The target is the molybdopterin synthase sulfur carrier subunit.

Target sequence: MCGSLGVRGAAPDERSVWWFFMTAQVLVLYFAKSAELTGRKEEELPDVPTPISSGDLWRLLLRRHPRLSALQHHVVLAVRQQYVAVGDQVVTLADGDEVAVVPPLSGG

Starting antibody Fv, numbered sequentially along each chain: VH: QVQLVQSGAEVKKPGASVKVSCKAFGYTSTNYNIHWVRQAPGQGLEWVGWIKFNSGRTKYAQKFQGRVTMTRDTSISTAYMELSRLRSDDTAVYYCARNAGYTKTPGMAVWGQGTMVTVSS VL: DIQMTQSPSSVSASVGDRVTIACRASQDVLKYLNWYQQRPGKAPQLLIYAASSLGSGVPSRFSGSGSGTDFTLTINSLQPEDFATYYCQQYDTGSLTFGGGTKLEIK

Co-folded model of the target and the binder:
Amino acid sequence: MCGSLGVRGAAPDERSVWWFFMTAQVLVLYFAKSAELTGRKEEELPDVPTPISSGDLWRLLLRRHPRLSALQHHVVLAVRQQYVAVGDQVVTLADGDEVAVVPPLSGG
Amino acid sequence: QVQLVQSGAEVKKPGASVKVSCKAFGYTSTNYNIHWVRQAPGQGLEWVGWIKFNSGRTKYAQKFQGRVTMTRDTSISTAYMELSRLRSDDTAVYYCARNAGYTKTPGMAVWGQGTMVTVSS
Amino acid sequence: DIQMTQSPSSVSASVGDRVTIACRASQDVLKYLNWYQQRPGKAPQLLIYAASSLGSGVPSRFSGSGSGTDFTLTINSLQPEDFATYYCQQYDTGSLTFGGGTKLEIK
């Protein structure tokens, strides 16, 4: 028997209401050239501001790894496995979220 | 609306400890930080630290590291800040604060009324 | 820690004036800067978040601008209730810091 007989509309739906912390602990995943430029496949960032634009998220990564500038204008980010173009798009991050740095693939 | 209500004023001697409580009222979840901010008489605001209410994770300003402990009890929606080895320059109003529960506003939108802690010999 | 320097430390102005308050960070904090208003004897109230976004219920005469290290709070058409101290606060690094405050006195 399903236990879903609770009062509707009395409490926010977790999927539709955002409970925000001022910062979030995120796991950054570096693929391909970005792993080479940073010297690592992953990195935990303990206190990323949230909400944050994808452009500012990229700038945080550049501050930490200046060599990533070689990928400027050629990279996309993936937040929780959803592609986000680097620019003005705002994302909301929670602790444990994954942010992938996905550079363009080299030809074969 | 979320309200934060703090425990009453405290008078302490140097070397003692103080524990200030901050109880949340209204509709809330555990997905928020409680920040502690103090203000000495006639002075500016000083961040002491935060606790993530859901996990109990904390971060303290370096100045207070080793003397402050922040805890919470989710069953009564209450956060605590304990400051030990008090000295006269710890005399201040201590505020708890949090972000709003239903908005994407990242700032400290909800503040308690403050708790005056006086440390005198 | 990121140092936040506010200027001026105090300012006197008349009702109807336009007032600006500056905040400088010791290092780049992008747009992750808040402004708070504290009226005498009251707890602070959030005014501006993310450098330029108005907090809930904040009158439109308040505006924020800037990014990186230099930020400005502007009050257009100063009102008597705006007599207060204003604080900037960065949240770029998770260890929050406040500016020293700017006291706004109404002539």
């Amino acid at each position: 028997m399903c236990g879903s007989l609770g009062v509707r509309g009395a409490a926010p739906d977790e999927r539709s209401v955002w409970w925000f912390f001022m910062t979030a602990q995120v796991l950054v995943l570096y693929f391909a050239k970005s792993a080479e430029l940073t010297g690592r496949k992953e990195e935990e960032l303990p206190d990323v501001p949230t909400p944050i634009s994808s452009g500012d998220l990229w700038r945080l990564l550049l501050r930490r790894h200046p060599r990533l500038s070689a990928l400027q204008h050629h990279v996309v980010l993936a937040v929780r496995q959803q592609y986000v173009a680097v620019g003005d798009q705002v994302v909301t991050l929670a602790d444990g979220d994954e942010v992938a740095v996905v550079p363009p693939l080299s030809g074969g | 609306q979320v309200q934060l209500v703090q425990s009453g004023a405290e008078v302490k001697k140097p070397g003692a400890s103080v524990k200030v409580s901050c109880k949340a009222f209204g509709y809330t979840s555990t997905n928020y930080n409680i920040h502690w901010v103090r203000q000495a008489p006639g002075q500016g605001l000083e961040w002491v630290g935060w606790i993530k209410f859901n996990s109990g994770r904390t971060k303290y300003a370096q100045k207070f590291q080793g003397r402050v402990t922040m805890t919470r009890d989710t069953s009564i929606s209450t956060a605590y800040m304990e400051l030990s080895r008090l000295r006269s320059d710890d005399t201040a109003v201590y505020y708890c604060a949090r972000n709003a529960g239903y908005t994407k506003t990242p700032g400290m939108a909800v503040w308690g009324q403050g708790t005056m802690v006086t440390v005198s010999s | 820690d990121i140092q936040m320097t506010q200027s001026p430390s105090s300012v006197s102005a008349s009702v109807g004036d336009r007032v600006t308050i500056a905040c400088r960070a010791s290092q780049d904090v992008l747009k992750y800067l808040n402004w708070y208003q504290q009226r005498p004897g009251k707890a602070p109230q959030l005014l501006i978040y993310a450098a330029s976004s108005l907090g809930s219920g904040v009158p439109s005469r308040f505006s924020g601008s800037g990014s990186g290290t230099d930020f400005t709070l502007t009050i257009n058409s100063l009102q008597p209730e705006d007599f207060a101290t204003y604080y900037c606060q960065q949240y770029d690094t998770g260890s929050l810091t406040f500016g020293g405050g700017t006291k706004l006195e109404i002539k």

Every structure and binding outcome here is a computed prediction, and none has been measured.

Would heavy R57Y be considered an affinity-maturing change? No, it sharply erodes predicted affinity, so the starting design remains the reference, the best design so far. Heavy R57, in CDR-H2, hydrogen-bonds to target Q25, whereas the tyrosine design cannot be placed reliably on the target. A rigid ring may be a poor substitute for arginine's long, flexible hydrogen-bond donor.

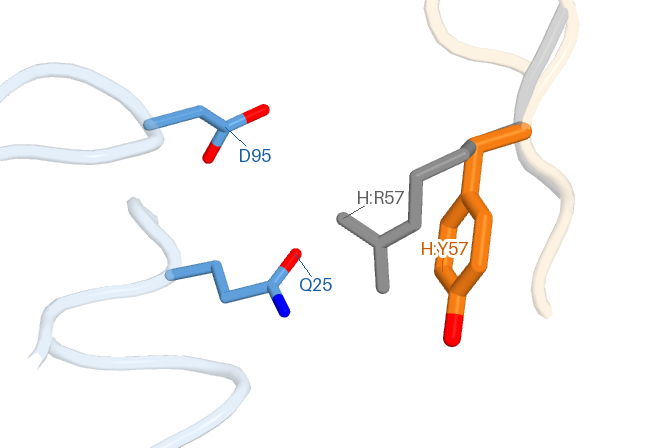
Heavy R57Y is shown near target Q25 and D95, with the old side chain gray, the new one orange and target residues blue. The close-ups each come from a single predicted structure, whose polar contacts are dashed; the discussion ignores those that don't recur across predictions.

What impact do heavy Y32H and light G94V together have on binding strength? Predicted strength falls steeply, and the reference stays. Heavy Y32 in CDR-H1 only grazes target F21, and light G94 in CDR-L3 brushes target T23 and D47. The mutated design has no dependable binding position. Valine could crowd a loop that needs glycine's flexibility, but the two effects cannot be separated.

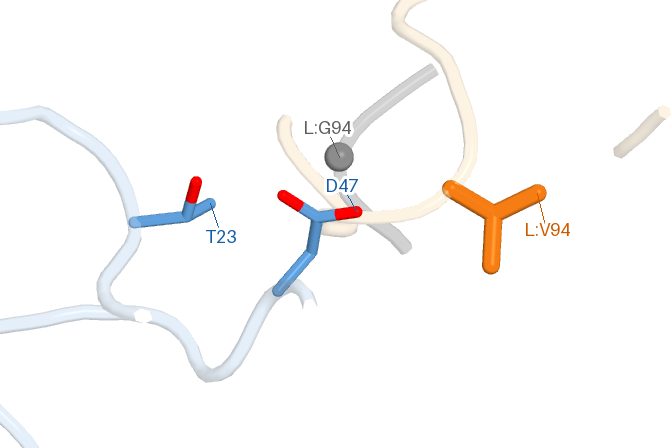
Light G94V is shown beside target T23 and D47.

Should light Y91W go into the affinity-maturation round? No; it is predicted to undermine binding severely. Light Y91 in CDR-L3 rests against target M22 and P49, and with tryptophan no convincing complex emerges. Both side chains are aromatic, so the space may simply be too tight for a double ring.

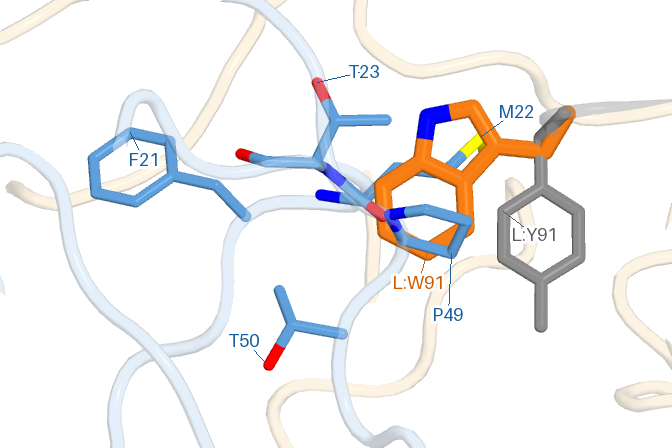
Light Y91W appears among target F21, M22, T23, P49 and T50.

Would heavy Y32W with heavy R57Y mature affinity? No, modelled affinity drops far below that of the reference. The original residues offer a faint contact with target F21 and a hydrogen bond to target Q25, respectively, while the new design's placement is uncertain. Heavy R57Y is already very costly alone, so this says little about tryptophan at heavy 32.

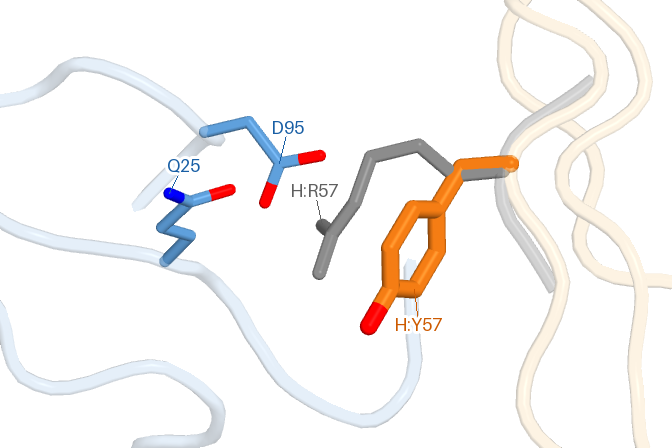
Heavy R57Y is drawn with target Q25 and D95.

How does heavy Y32F affect binding strength? Computed strength is essentially unaffected, and the reference keeps its tyrosine. The old ring skims target F21, and the new one skims target F20 and F21. The hydroxyl therefore seems to contribute little here.

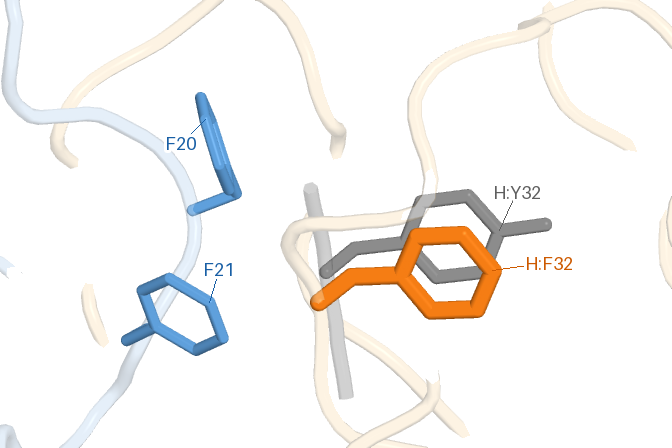
Heavy Y32F is shown next to target F20 and F21.

Does heavy N99P belong in the affinity-maturation round? Yes; it is predicted to boost binding, and this design becomes the reference. Heavy N99 in CDR-H3 hydrogen-bonds to the backbone of target F20. Proline gives up that bond and nestles against the same residue. Its compact nonpolar ring plausibly suits this aromatic patch, and it may also stiffen the loop.

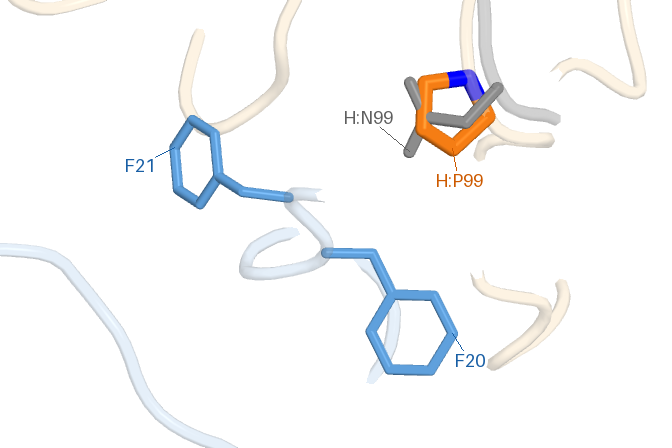
Heavy N99P is shown with target F20 and F21.

Would heavy N31D count as an affinity-maturing change? No, it erodes predicted affinity and is set aside. Either residue at this CDR-H1 position lies against target F21, although elsewhere heavy H35 loses its contact with target M22. The nearly unchanged local contacts do not clearly explain the decline.

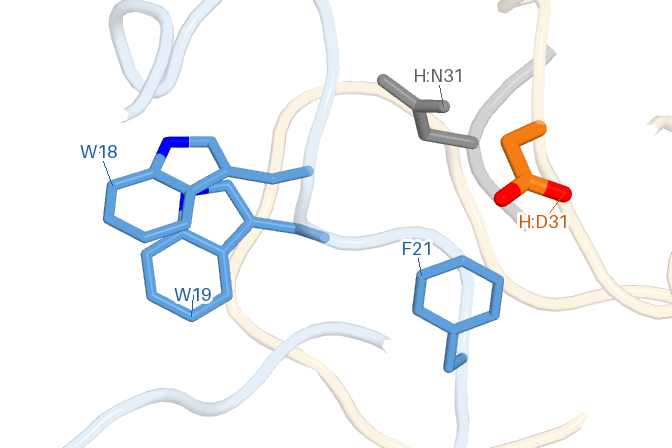
Heavy N31D appears beside target W18, W19 and F21.

What is the impact of heavy N33E on binding strength? Predicted strength increases, and the mutation joins heavy N99P in the reference. Heavy N33 in CDR-H1 only just reaches target F20 and F21. Glutamate presses against target F21 and hydrogen-bonds to the backbone of target M22, suggesting that extra length helps. The gain comes even though heavy H35 loses its packing with target M22, and heavy K59 with target D47.

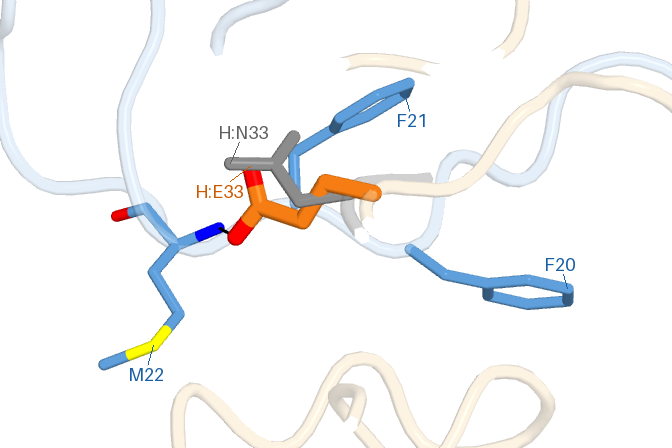
Heavy N33E is drawn with target F20, F21 and M22.

With heavy E33 in place, should heavy N31D go into the affinity-maturation round? It is optional; predicted binding seems unaffected, and the reference stays. Heavy N31 contacts target F21, whereas aspartate now lies against target W19. The cost of this mutation evidently depends on its surroundings, perhaps because the neighboring change lets the loop sit differently.

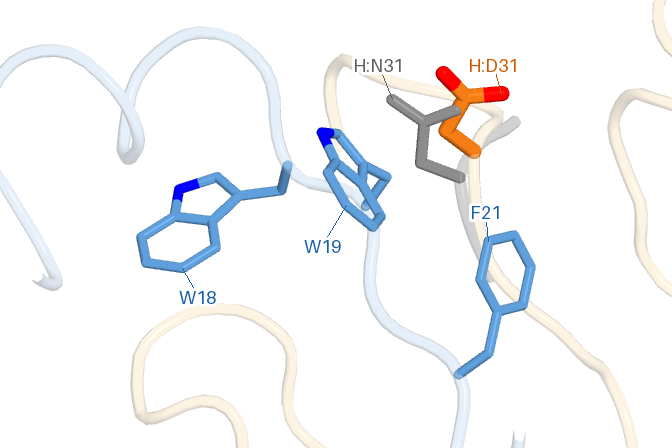
Heavy N31D is shown near target W18, W19 and F21.

Would light Y32F be considered affinity-maturing? No, computed affinity stays flat, and the tyrosine is retained. Light Y32 in CDR-L1 sits against target P49, I52 and D56 and hydrogen-bonds to that aspartate. Phenylalanine loses the bond but keeps the packing and adds target L60. Elsewhere, heavy K52 gains a hydrogen bond to target T23, light L30 trades target D56 for R63, and heavy R57 loses packing with target Q25. These gains and losses may cancel.

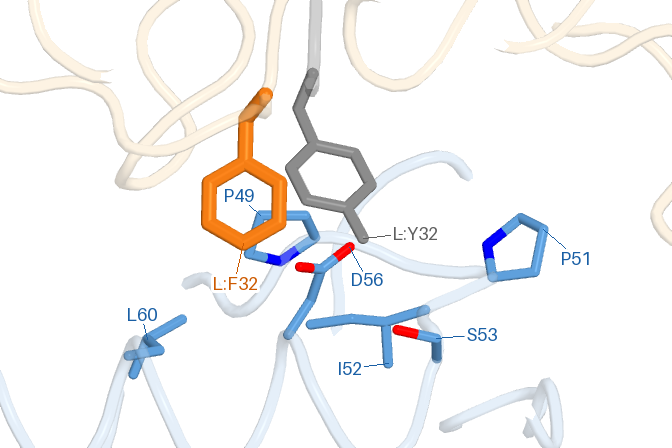
Light Y32F appears among target P49, P51, I52, S53, D56 and L60.

What do heavy R98N and light D28N together do to binding strength? It decreases greatly in the prediction, and neither is kept. Heavy R98 in CDR-H3 leans on target F20, and light D28 in CDR-L1 has a backbone hydrogen bond with target R63. Each asparagine makes only glancing contact with the former partner. Lost reach at the first site or lost negative charge at the second could be responsible.

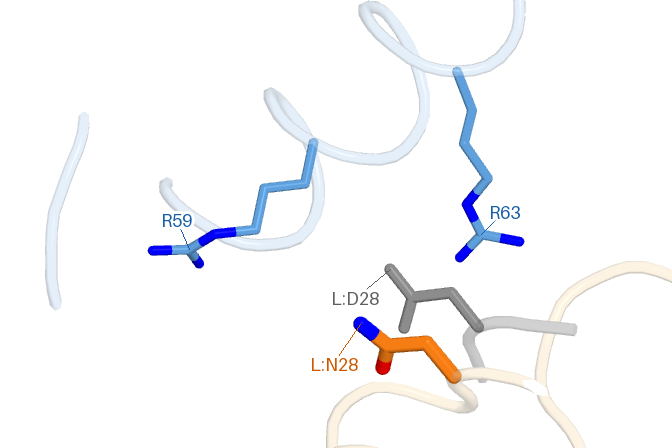
Light D28N is shown beside target R59 and R63.

Should heavy G101Y and heavy P106L enter the affinity-maturation round? No; this CDR-H3 pair is expected to undermine binding. Heavy G101 hardly meets target W18 and F20, while tyrosine settles against target F20 and P51. Heavy P106 rests on target P51, but leucine finds no lasting contact. Losing proline's fit or rigidity may outweigh the added ring, though neither mutation is tested alone.

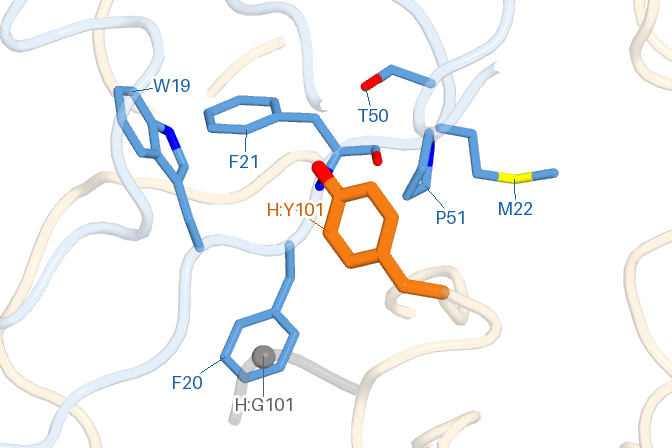
Heavy G101Y is drawn with target W19, F20, F21, M22, T50 and P51.

Would heavy P99F be an affinity-maturing change? No, it badly erodes modelled affinity, and proline stays. Heavy P99 fits against target F20 and F21, whereas phenylalanine contacts target M22 instead. Since proline outperforms both asparagine and phenylalanine, its compact shape or backbone constraint probably matters more than hydrophobicity alone.

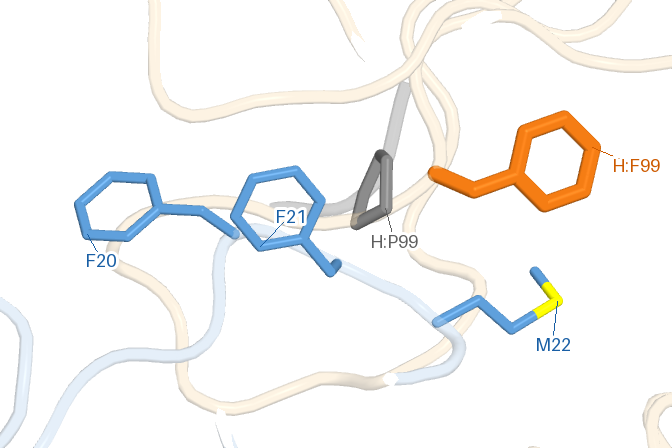
Heavy P99F is shown with target F20, F21 and M22.

What impact does heavy G101I with heavy Y102F have on binding strength? Predicted strength is about the same, so the reference is unchanged. Isoleucine turns glycine's marginal contact with target F20 into real packing. Next door in CDR-H3, tyrosine brushes target F20, but phenylalanine has no consistent partner. Heavy K59 also gains packing with target D47, so added contacts do not guarantee a better design.

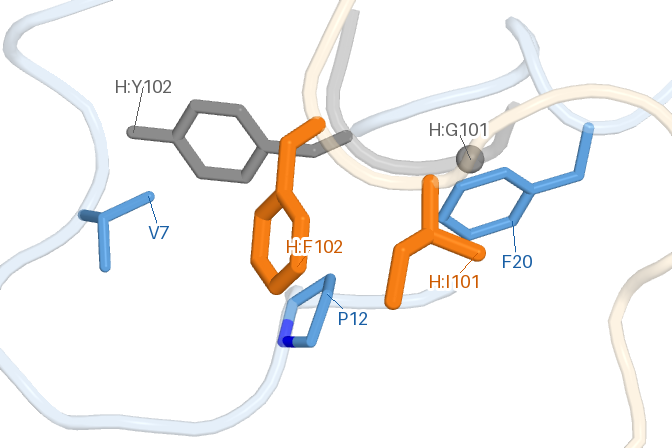
Heavy G101I and heavy Y102F appear with target V7, P12 and F20.

Should heavy E33M and light D92L go into the affinity-maturation round? Yes; together they are predicted to boost binding, and both enter the reference. Methionine keeps glutamate's contact with target F21, replaces the hydrogen bond to target M22 with packing, and forms a backbone-to-backbone hydrogen bond with target F20. A flexible nonpolar chain plausibly suits this greasy stretch.

In CDR-L3, light D92 gives up its salt bridge to target R63, and leucine only grazes target D47, P49, L60 and R63. Light D28 gains packing and a salt bridge with that arginine, which may compensate. Heavy H35 regains target M22, while heavy R57 loses packing with target Q25, and light L30 with target L60. Neither mutation can be credited alone.

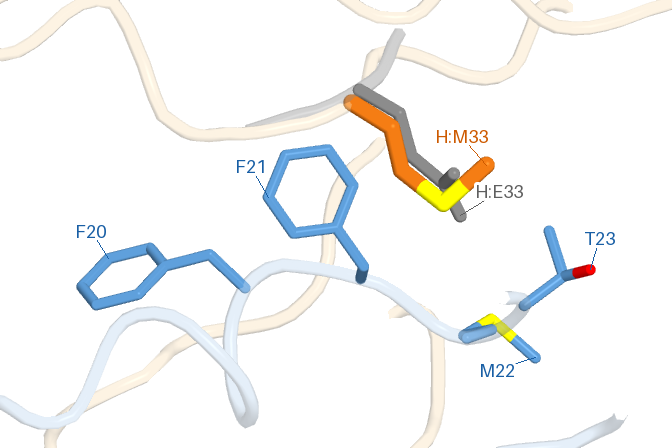
Heavy E33M is shown beside target F20, F21, M22 and T23.

The best design overall carries heavy E33M (N33M relative to the start), heavy N99P and light D92L. It is predicted to bind far better than the starting antibody, with a confidently modelled interface.

Final sequence: VH: QVQLVQSGAEVKKPGASVKVSCKAFGYTSTNYMIHWVRQAPGQGLEWVGWIKFNSGRTKYAQKFQGRVTMTRDTSISTAYMELSRLRSDDTAVYYCARPAGYTKTPGMAVWGQGTMVTVSS VL: DIQMTQSPSSVSASVGDRVTIACRASQDVLKYLNWYQQRPGKAPQLLIYAASSLGSGVPSRFSGSGSGTDFTLTINSLQPEDFATYYCQQYLTGSLTFGGGTKLEIK

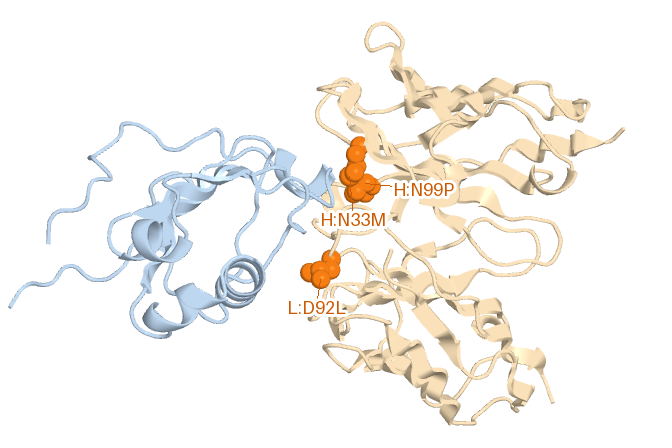
The whole final complex is shown with the target pale blue, the binder pale orange and the side chains that differ from the start as orange spheres.

The predictions favor a binder that fits closely around the target's hydrophobic F20, F21 and M22. That means a compact proline at heavy 99 and a long, flexible side chain at heavy 33, with methionine faring best in the company of light L92. Heavy Y27, Y32, H35 and R98 and light Y91 and L96 complete this surface. Nearby, an aromatic ring at light 32 covers target P49 and I52, and phenylalanine serves about as well as tyrosine at position 32 of either chain.

Around that core, the favored design keeps complementary polar partners: heavy K52 for target D95 and the backbone of target T23, heavy K59 for target D47, heavy R57 for target Q25, and light D28 for target R63.

The predictions argue against tyrosine at heavy 57, phenylalanine at heavy 99 and tryptophan at light 91, and aspartate at heavy 31 is neutral at best. They also disfavor three pairs whose individual effects remain unresolved: heavy Y32H with light G94V, heavy R98N with light D28N, and heavy G101Y with heavy P106L.